The target is a bacterial DUF4242 domain-containing protein, possibly a single domain of it, and the binder is a 117-residue nanobody, numbered sequentially along its chain.

Target sequence: MPQFVIEREMPGAGKLGPEELKGASQGSCNVLRELGPEIQWVHSYVTDDKIYCVYRAPSEELIRKHAVTAGFPANSIAQVRATIDPTTAE

Starting nanobody: QVQLAESGGGLVQPGGSLRLSCSASGGDFRKYAMGWYRQAPGKQRELVASIDLDDGDDTNYADSVKGRFTISRDNVEKRVYLEMNNLKPEDTAVYYCNARNFFSSYWGQGTQVTVSS

The site on the target includes helical residues such as Ala24, Glu34, Arg64, Lys65, Val68, Thr69 and Ala70, the strand residue Ile51, and the loop residues Met10, Leu16, Gly71, Phe72 and Pro73. All structures and outcomes here are computed, not measured, and real binding may differ. Each mutant is built from the best design so far and compared with it; substitutions are always in the nanobody.

What do R100S and N101M do in CDR3? Arg100 forms a salt bridge with the target's Glu34 and rests against Val31 and Ala70; Asn101 grazes the target's Ala70, Gly71 and Phe72.

Result: The mutant is a poorer predicted binder and cannot be placed reliably. Serine cannot keep the salt bridge, but either substitution could be responsible.

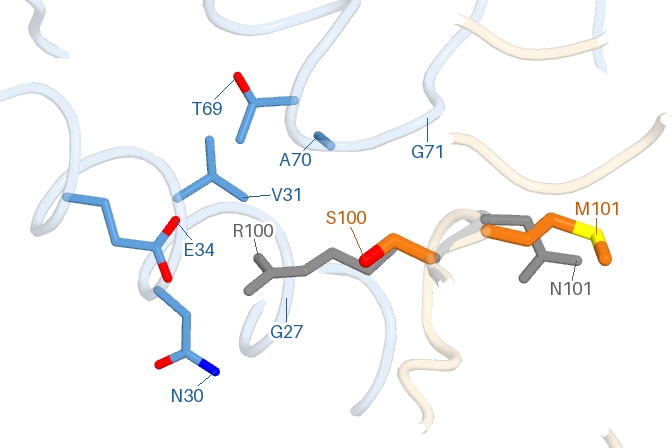
R100S and N101M are overlaid on the earlier pose near target Val31, Glu34 and Ala70, with old side chains gray, new ones orange and target residues blue. Throughout, dashed lines are the polar contacts of just the one model drawn; the text follows the consensus of the predictions, so the two can differ.

How does D58Y fare? Asp58, in CDR2, lies against the target's Val68.

Result: This is a better predicted binder and is carried forward. Tyr58 touches both Val68 and Arg64, whose flat charged group probably suits an aromatic ring. Elsewhere, the binder's Ser50 loses a hydrogen bond to target Thr69, and its Lys66 no longer sits near the like-charged target Lys65.

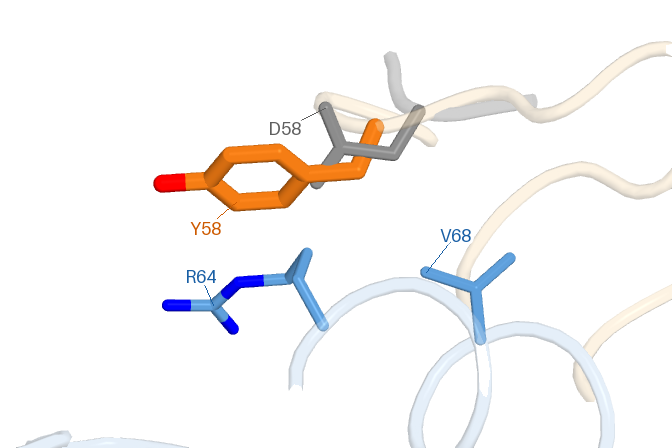
D58Y is shown beside target Arg64 and Val68.

What follows from I51Y and L53D in CDR2? The binder's Ile51 brushes target Val68, and Leu53 brushes target Gly71, Phe72 and Pro73.

Result: The pair is predicted to diminish binding sharply, leaving no dependable pose. A charge beside this nonpolar loop may be costly, as may tyrosine's bulk.

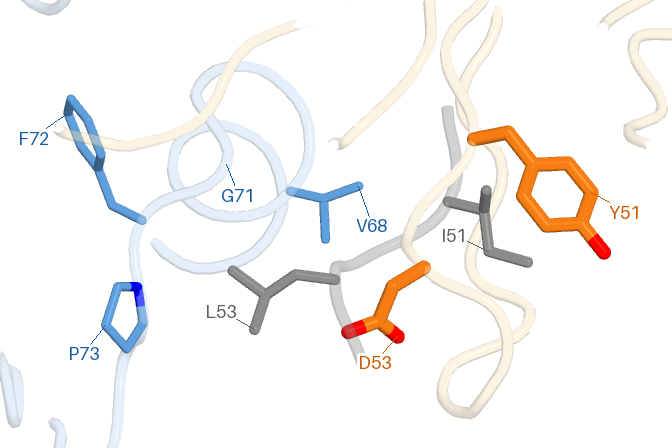
I51Y and L53D appear with target Val68, Phe72 and Pro73.

What about N101V with F103S? Asn101 lightly meets the target's Ala70 to Phe72, while Phe103 rests on target Met10 and Leu16.

Result: Predicted binding falls steeply, and the placement is uncertain. Serine would leave a hydrophobic patch uncovered, though the valine may matter too.

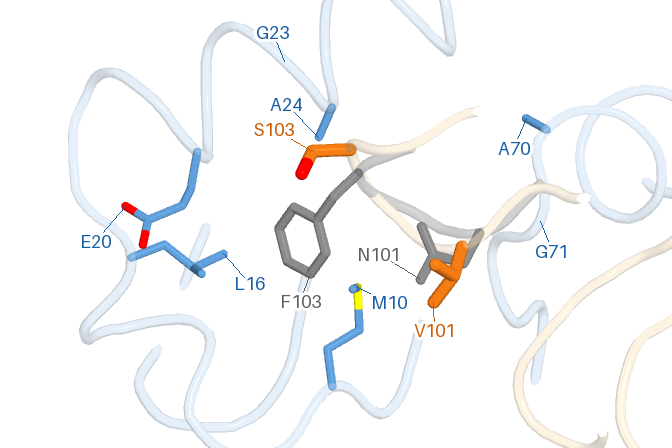
N101V and F103S appear with target Met10, Leu16 and Ala70.

What is the effect of A33G and D54G? Ala33, in CDR1, skims the target's Val68 and Gly71; Asp54, in CDR2, has no consistent partner.

Result: Together they are predicted to boost binding, and both are kept. Neither glycine adds a contact, but Leu53 now leans on target Phe72. Extra room or flexibility may let CDR2 settle closer.

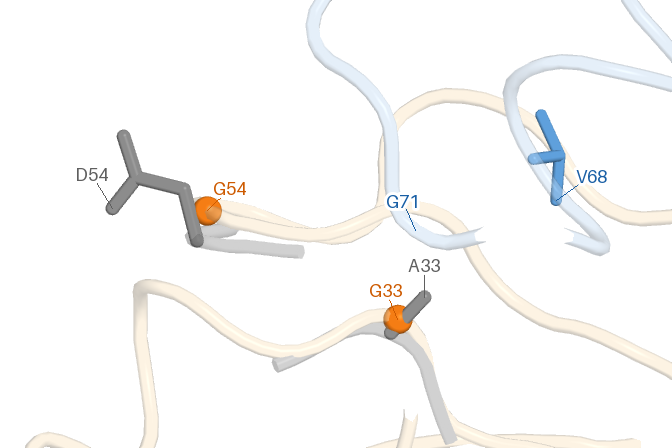
A33G and D54G are shown with target Val68 and Gly71.

How do I51T, D52G and R100S fare together? In CDR2, Ile51 grazes the target's Val68 and Asp52 lies against it; Arg100 meets target Glu34 and Ala70.

Result: The mutant is a far poorer predicted binder, with no trustworthy pose. Removing the arginine is one plausible cause, and loosening CDR2 is another.

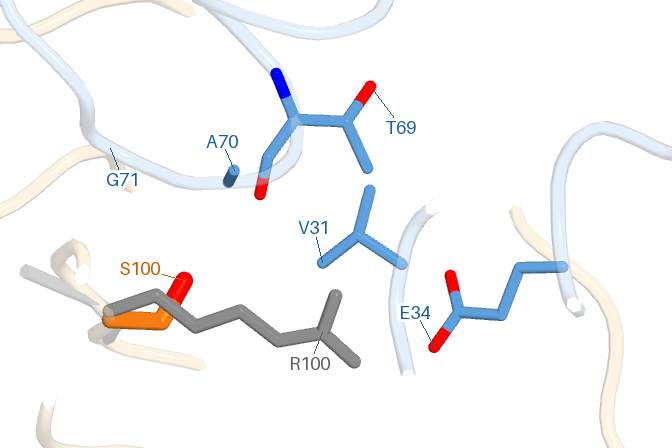
R100S is overlaid on the earlier pose near target Glu34 and Ala70.

What happens with S50Y, R100K and F103I? Ser50, in CDR2, is again hydrogen-bonded to the target's Thr69. Arg100 pairs with target Glu34, and Phe103 covers target Met10 and Leu16.

Result: A large loss of binding is predicted, and no clear pose emerges. Keeping a positive charge at 100 is not enough in this combination, although a crowded Tyr50 could also be the cause.

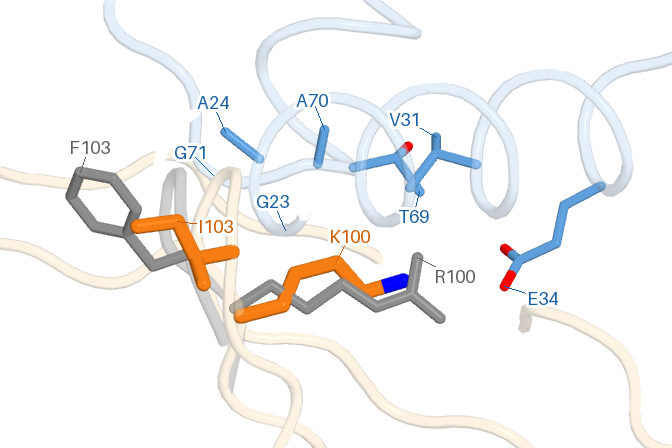
R100K and F103I are overlaid on the earlier pose near target Ala24, Glu34 and Ala70.

What does D52N do alone? Asp52 sits against the target's Val68.

Result: Predicted binding is essentially unchanged, and Asp52 stays. Asparagine keeps the contact, while Ser50 now rests on target Thr69. The charge at 52 seems unimportant, as fits a nonpolar partner.

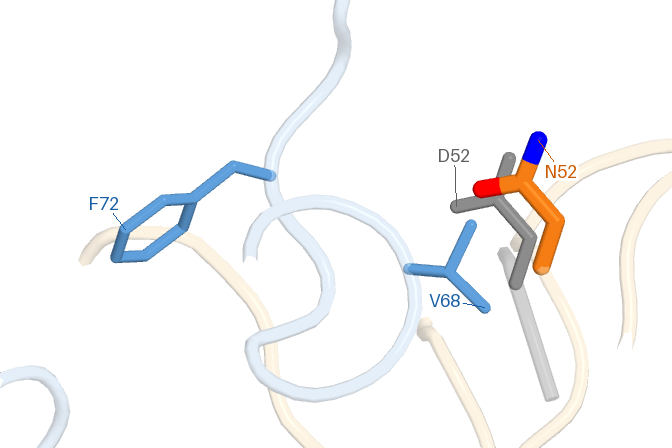
D52N is shown with target Val68 and Phe72.

What comes of R100L and N101S? Arg100 engages the target's Glu34 and Ala70, and Asn101 skims target Ala70 to Phe72.

Result: This is a much poorer predicted binder whose position is unresolved. Leucine offers Glu34 no charge partner, but its effect cannot be separated from the serine's.

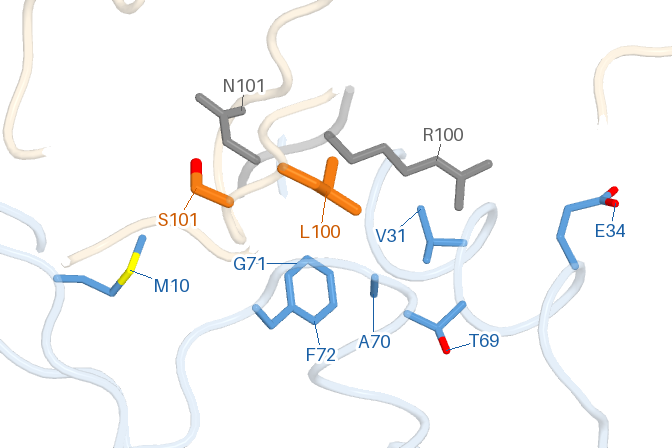
R100L and N101S appear with target Glu34, Ala70 and Phe72.

What does N101I do alone? Asn101 makes only glancing contact with the target's Ala70, Gly71 and Phe72.

Result: This single substitution is predicted to diminish binding greatly, with no reliable pose. Such light contacts do not explain the drop; asparagine may help shape CDR3. Earlier losses involving position 101 therefore cannot simply be blamed on its neighbours.

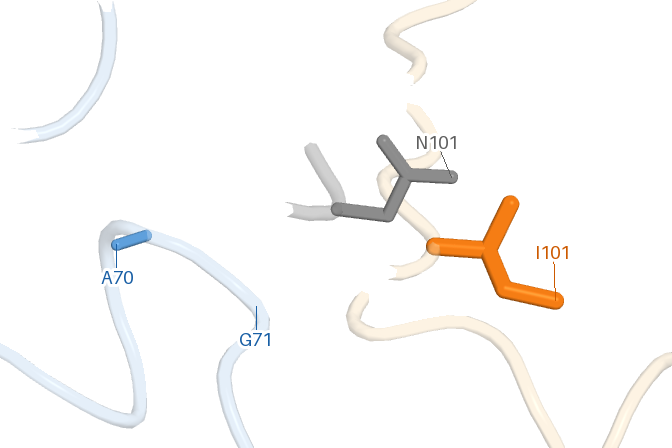
N101I is shown beside target Ala70 and Gly71.

How do D57R and Y58D compare with the best design so far? Asp57, in CDR2, has no lasting target contact; Tyr58 lies on the target's Arg64 and Val68.

Result: The mutant is a poorer predicted binder. Arg57 finds no partner, Asp58 touches only Arg64, and Ser50 rests on target Thr69. Losing the ring is the likely cause, since tyrosine has already outperformed aspartate here.

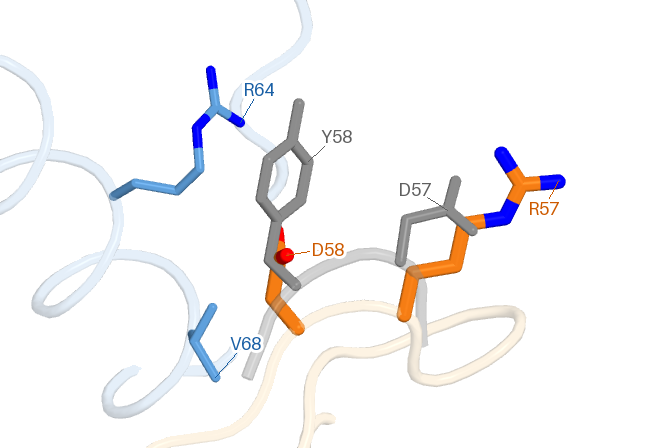
D57R and Y58D appear with target Arg64 and Val68.

What about M34L in CDR1, D57R in CDR2 and S105D in CDR3? None of the old residues touches the target consistently.

Result: The trio is predicted to boost binding and joins the best design so far. The new residues also lack steady contacts, but Arg100 gains a hydrogen bond to the backbone of target Thr69. The benefit is probably indirect and cannot be assigned to one substitution.

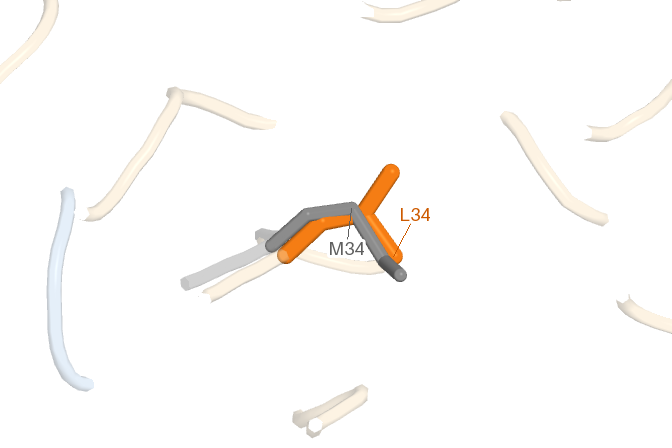
M34L is shown, with no target residue near enough to draw.

What is the effect of Y58Q? Tyr58 currently rests on the target's Arg64.

Result: The substitution is predicted to diminish binding, even though Gln58 reaches both Arg64 and Val68. A flexible amide apparently serves less well than a broad, rigid ring.

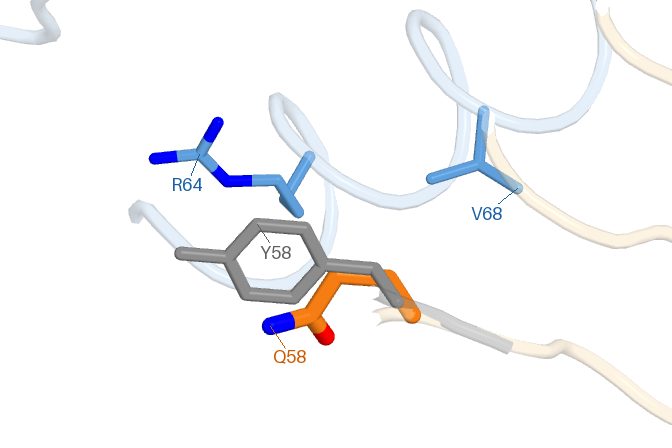
Y58Q is shown beside target Arg64 and Val68.

How do S50T, I51V and F103L fare? Ser50 now only grazes the target's Val68 and Thr69, the binder's Ile51 grazes Val68, and Phe103 covers target Met10 and Leu16.

Result: Predicted binding holds about level, and the mutant is not kept. Thr50 presses on Thr69, Val51 still grazes Val68, and Leu103 retains only Leu16, which the binder's Phe102 now also reaches. Target Glu34 loses its salt bridge to Arg100 and its hydrogen bond to framework Tyr37, so the new packing may offset those losses.

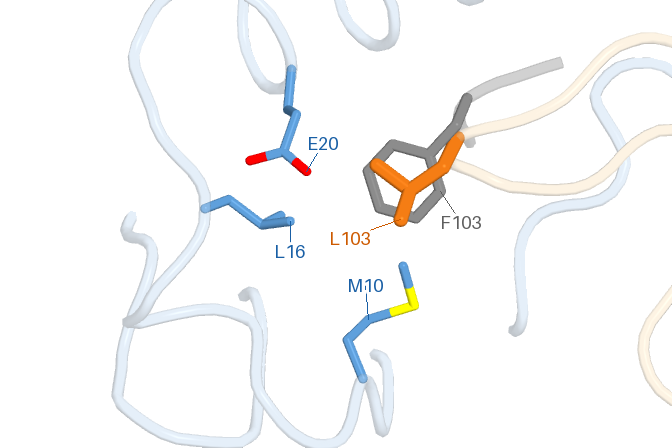
F103L appears with target Met10, Leu16 and Glu20.

What follows from S50W, R100E and N101Q? Ser50 brushes the target's Val68 and Thr69, Arg100 engages target Glu34, Thr69 and Ala70, and Asn101 skims target Ala70 to Phe72.

Result: The mutant is a far poorer predicted binder and has no settled pose. Glu100 would likely repel Glu34, tryptophan may not fit, and the sensitive Asn101 is gone.

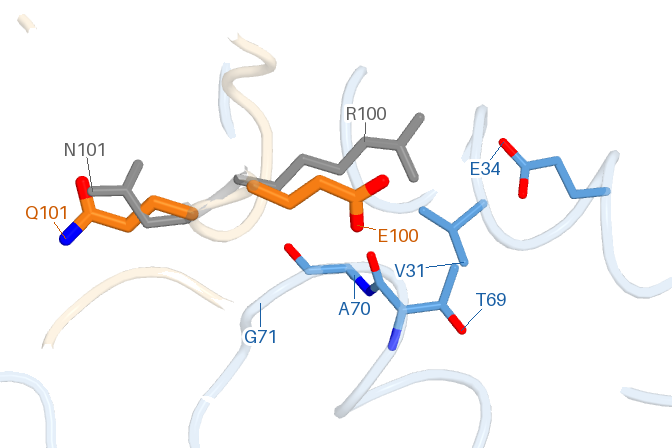
R100E and N101Q are overlaid on the earlier pose near target Glu34, Thr69 and Ala70.

What do G33Y, I51L and Y58T do? The binder's Gly33 and Ile51 both skim target Val68, Gly33 also skims target Gly71, and Tyr58 lies on target Arg64.

Result: They are predicted to diminish binding severely, and the placement is unreliable. Tyr33 may crowd the interface while Thr58 gives up the ring, but neither effect is isolated.

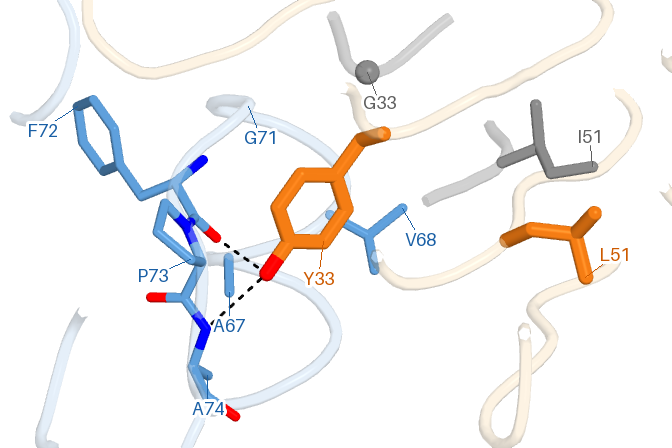
G33Y and I51L appear with target Val68, Gly71 and Phe72.

What happens with S50R, L53A and F102I? Ser50 brushes the target's Val68 and Thr69, and Leu53 covers target Gly71 to Pro73. Phe102, in CDR3, nestles among target Met10, Ala24, Ile51 and Phe72.

Result: This is a much poorer predicted binder. Arg50 lies against Val68 and Thr69 and hydrogen-bonds to the Val68 backbone, but Ala53 loses contact and Ile102 misses target Ile51. Tyr37 and Arg100 also lose their polar links to target Glu34. The lost hydrophobic contact probably contributes to the drop.

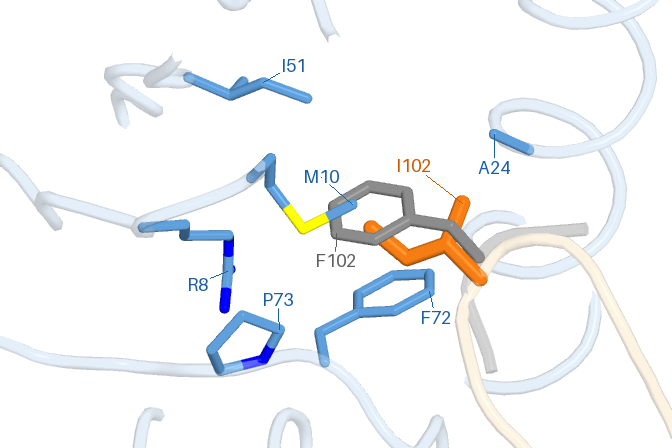
F102I appears with target Met10, Ala24, Ile51 and Phe72.

What comes of G33A with D52N? Gly33 grazes the target's Val68 and Gly71, and Asp52 rests on Val68.

Result: Predicted binding drops sharply. Ala33 additionally brushes target Thr69, Asn52 keeps Val68, and framework Asn60 gains contact with Val68 and hydrogen bonds to Thr69 and the target's Lys65 backbone. However, Leu53 leaves target Phe72 and Pro73, and Arg100 loses its bond to the Thr69 backbone. Since D52N was neutral in an earlier design, the alanine's methyl group is the likelier cause, perhaps by shifting the pose.

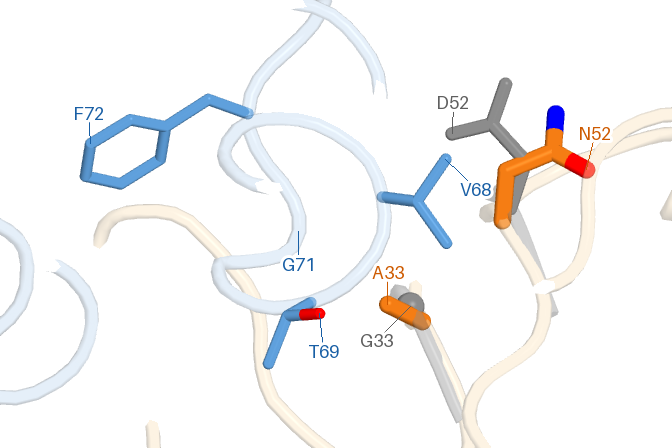
G33A and D52N appear with target Val68, Thr69, Gly71 and Phe72.

The best design overall carries A33G, M34L, D54G, D57R, D58Y and S105D. It is a far better predicted binder than the start, with a moderately confident modelled interface.

Final nanobody: QVQLAESGGGLVQPGGSLRLSCSASGGDFRKYGLGWYRQAPGKQRELVASIDLGDGRYTNYADSVKGRFTISRDNVEKRVYLEMNNLKPEDTAVYYCNARNFFSDYWGQGTQVTVSS

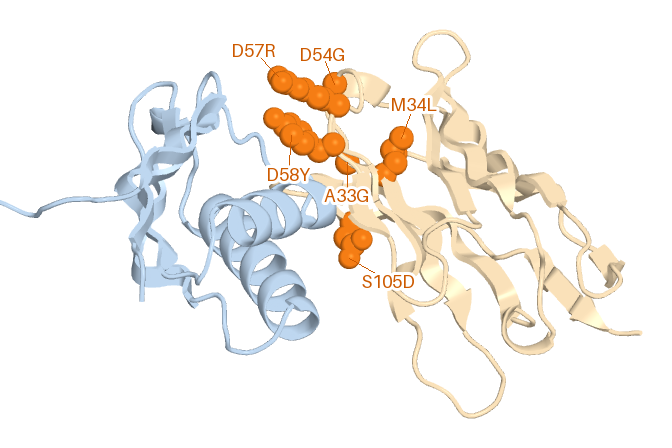
The final complex shows the target in pale blue and the binder in pale orange, with side chains that differ from the start as orange spheres.

For this target, the predictions favor large hydrophobic side chains on its nonpolar surface: Phe102 among target Met10, Ala24, Ile51 and Phe72; Phe103, or possibly leucine, by target Met10 and Leu16; and Leu53 on target Gly71 to Pro73. They favor an aromatic ring at 58 against target Arg64, with Asp52 (or asparagine) on Val68 and Asn60 on Lys65. Arg100 and Tyr37 supply partners for target Glu34, although Arg100 is never changed alone and one mutant holds level without those bonds. The predictions also favor keeping Asn101 and Gly33, despite their slight contacts. They point away from aspartate or glutamine at 58 and, less certainly because other substitutions came along, from bulk at 33 or 50, small or charged residues at 53, and a negative charge facing Glu34.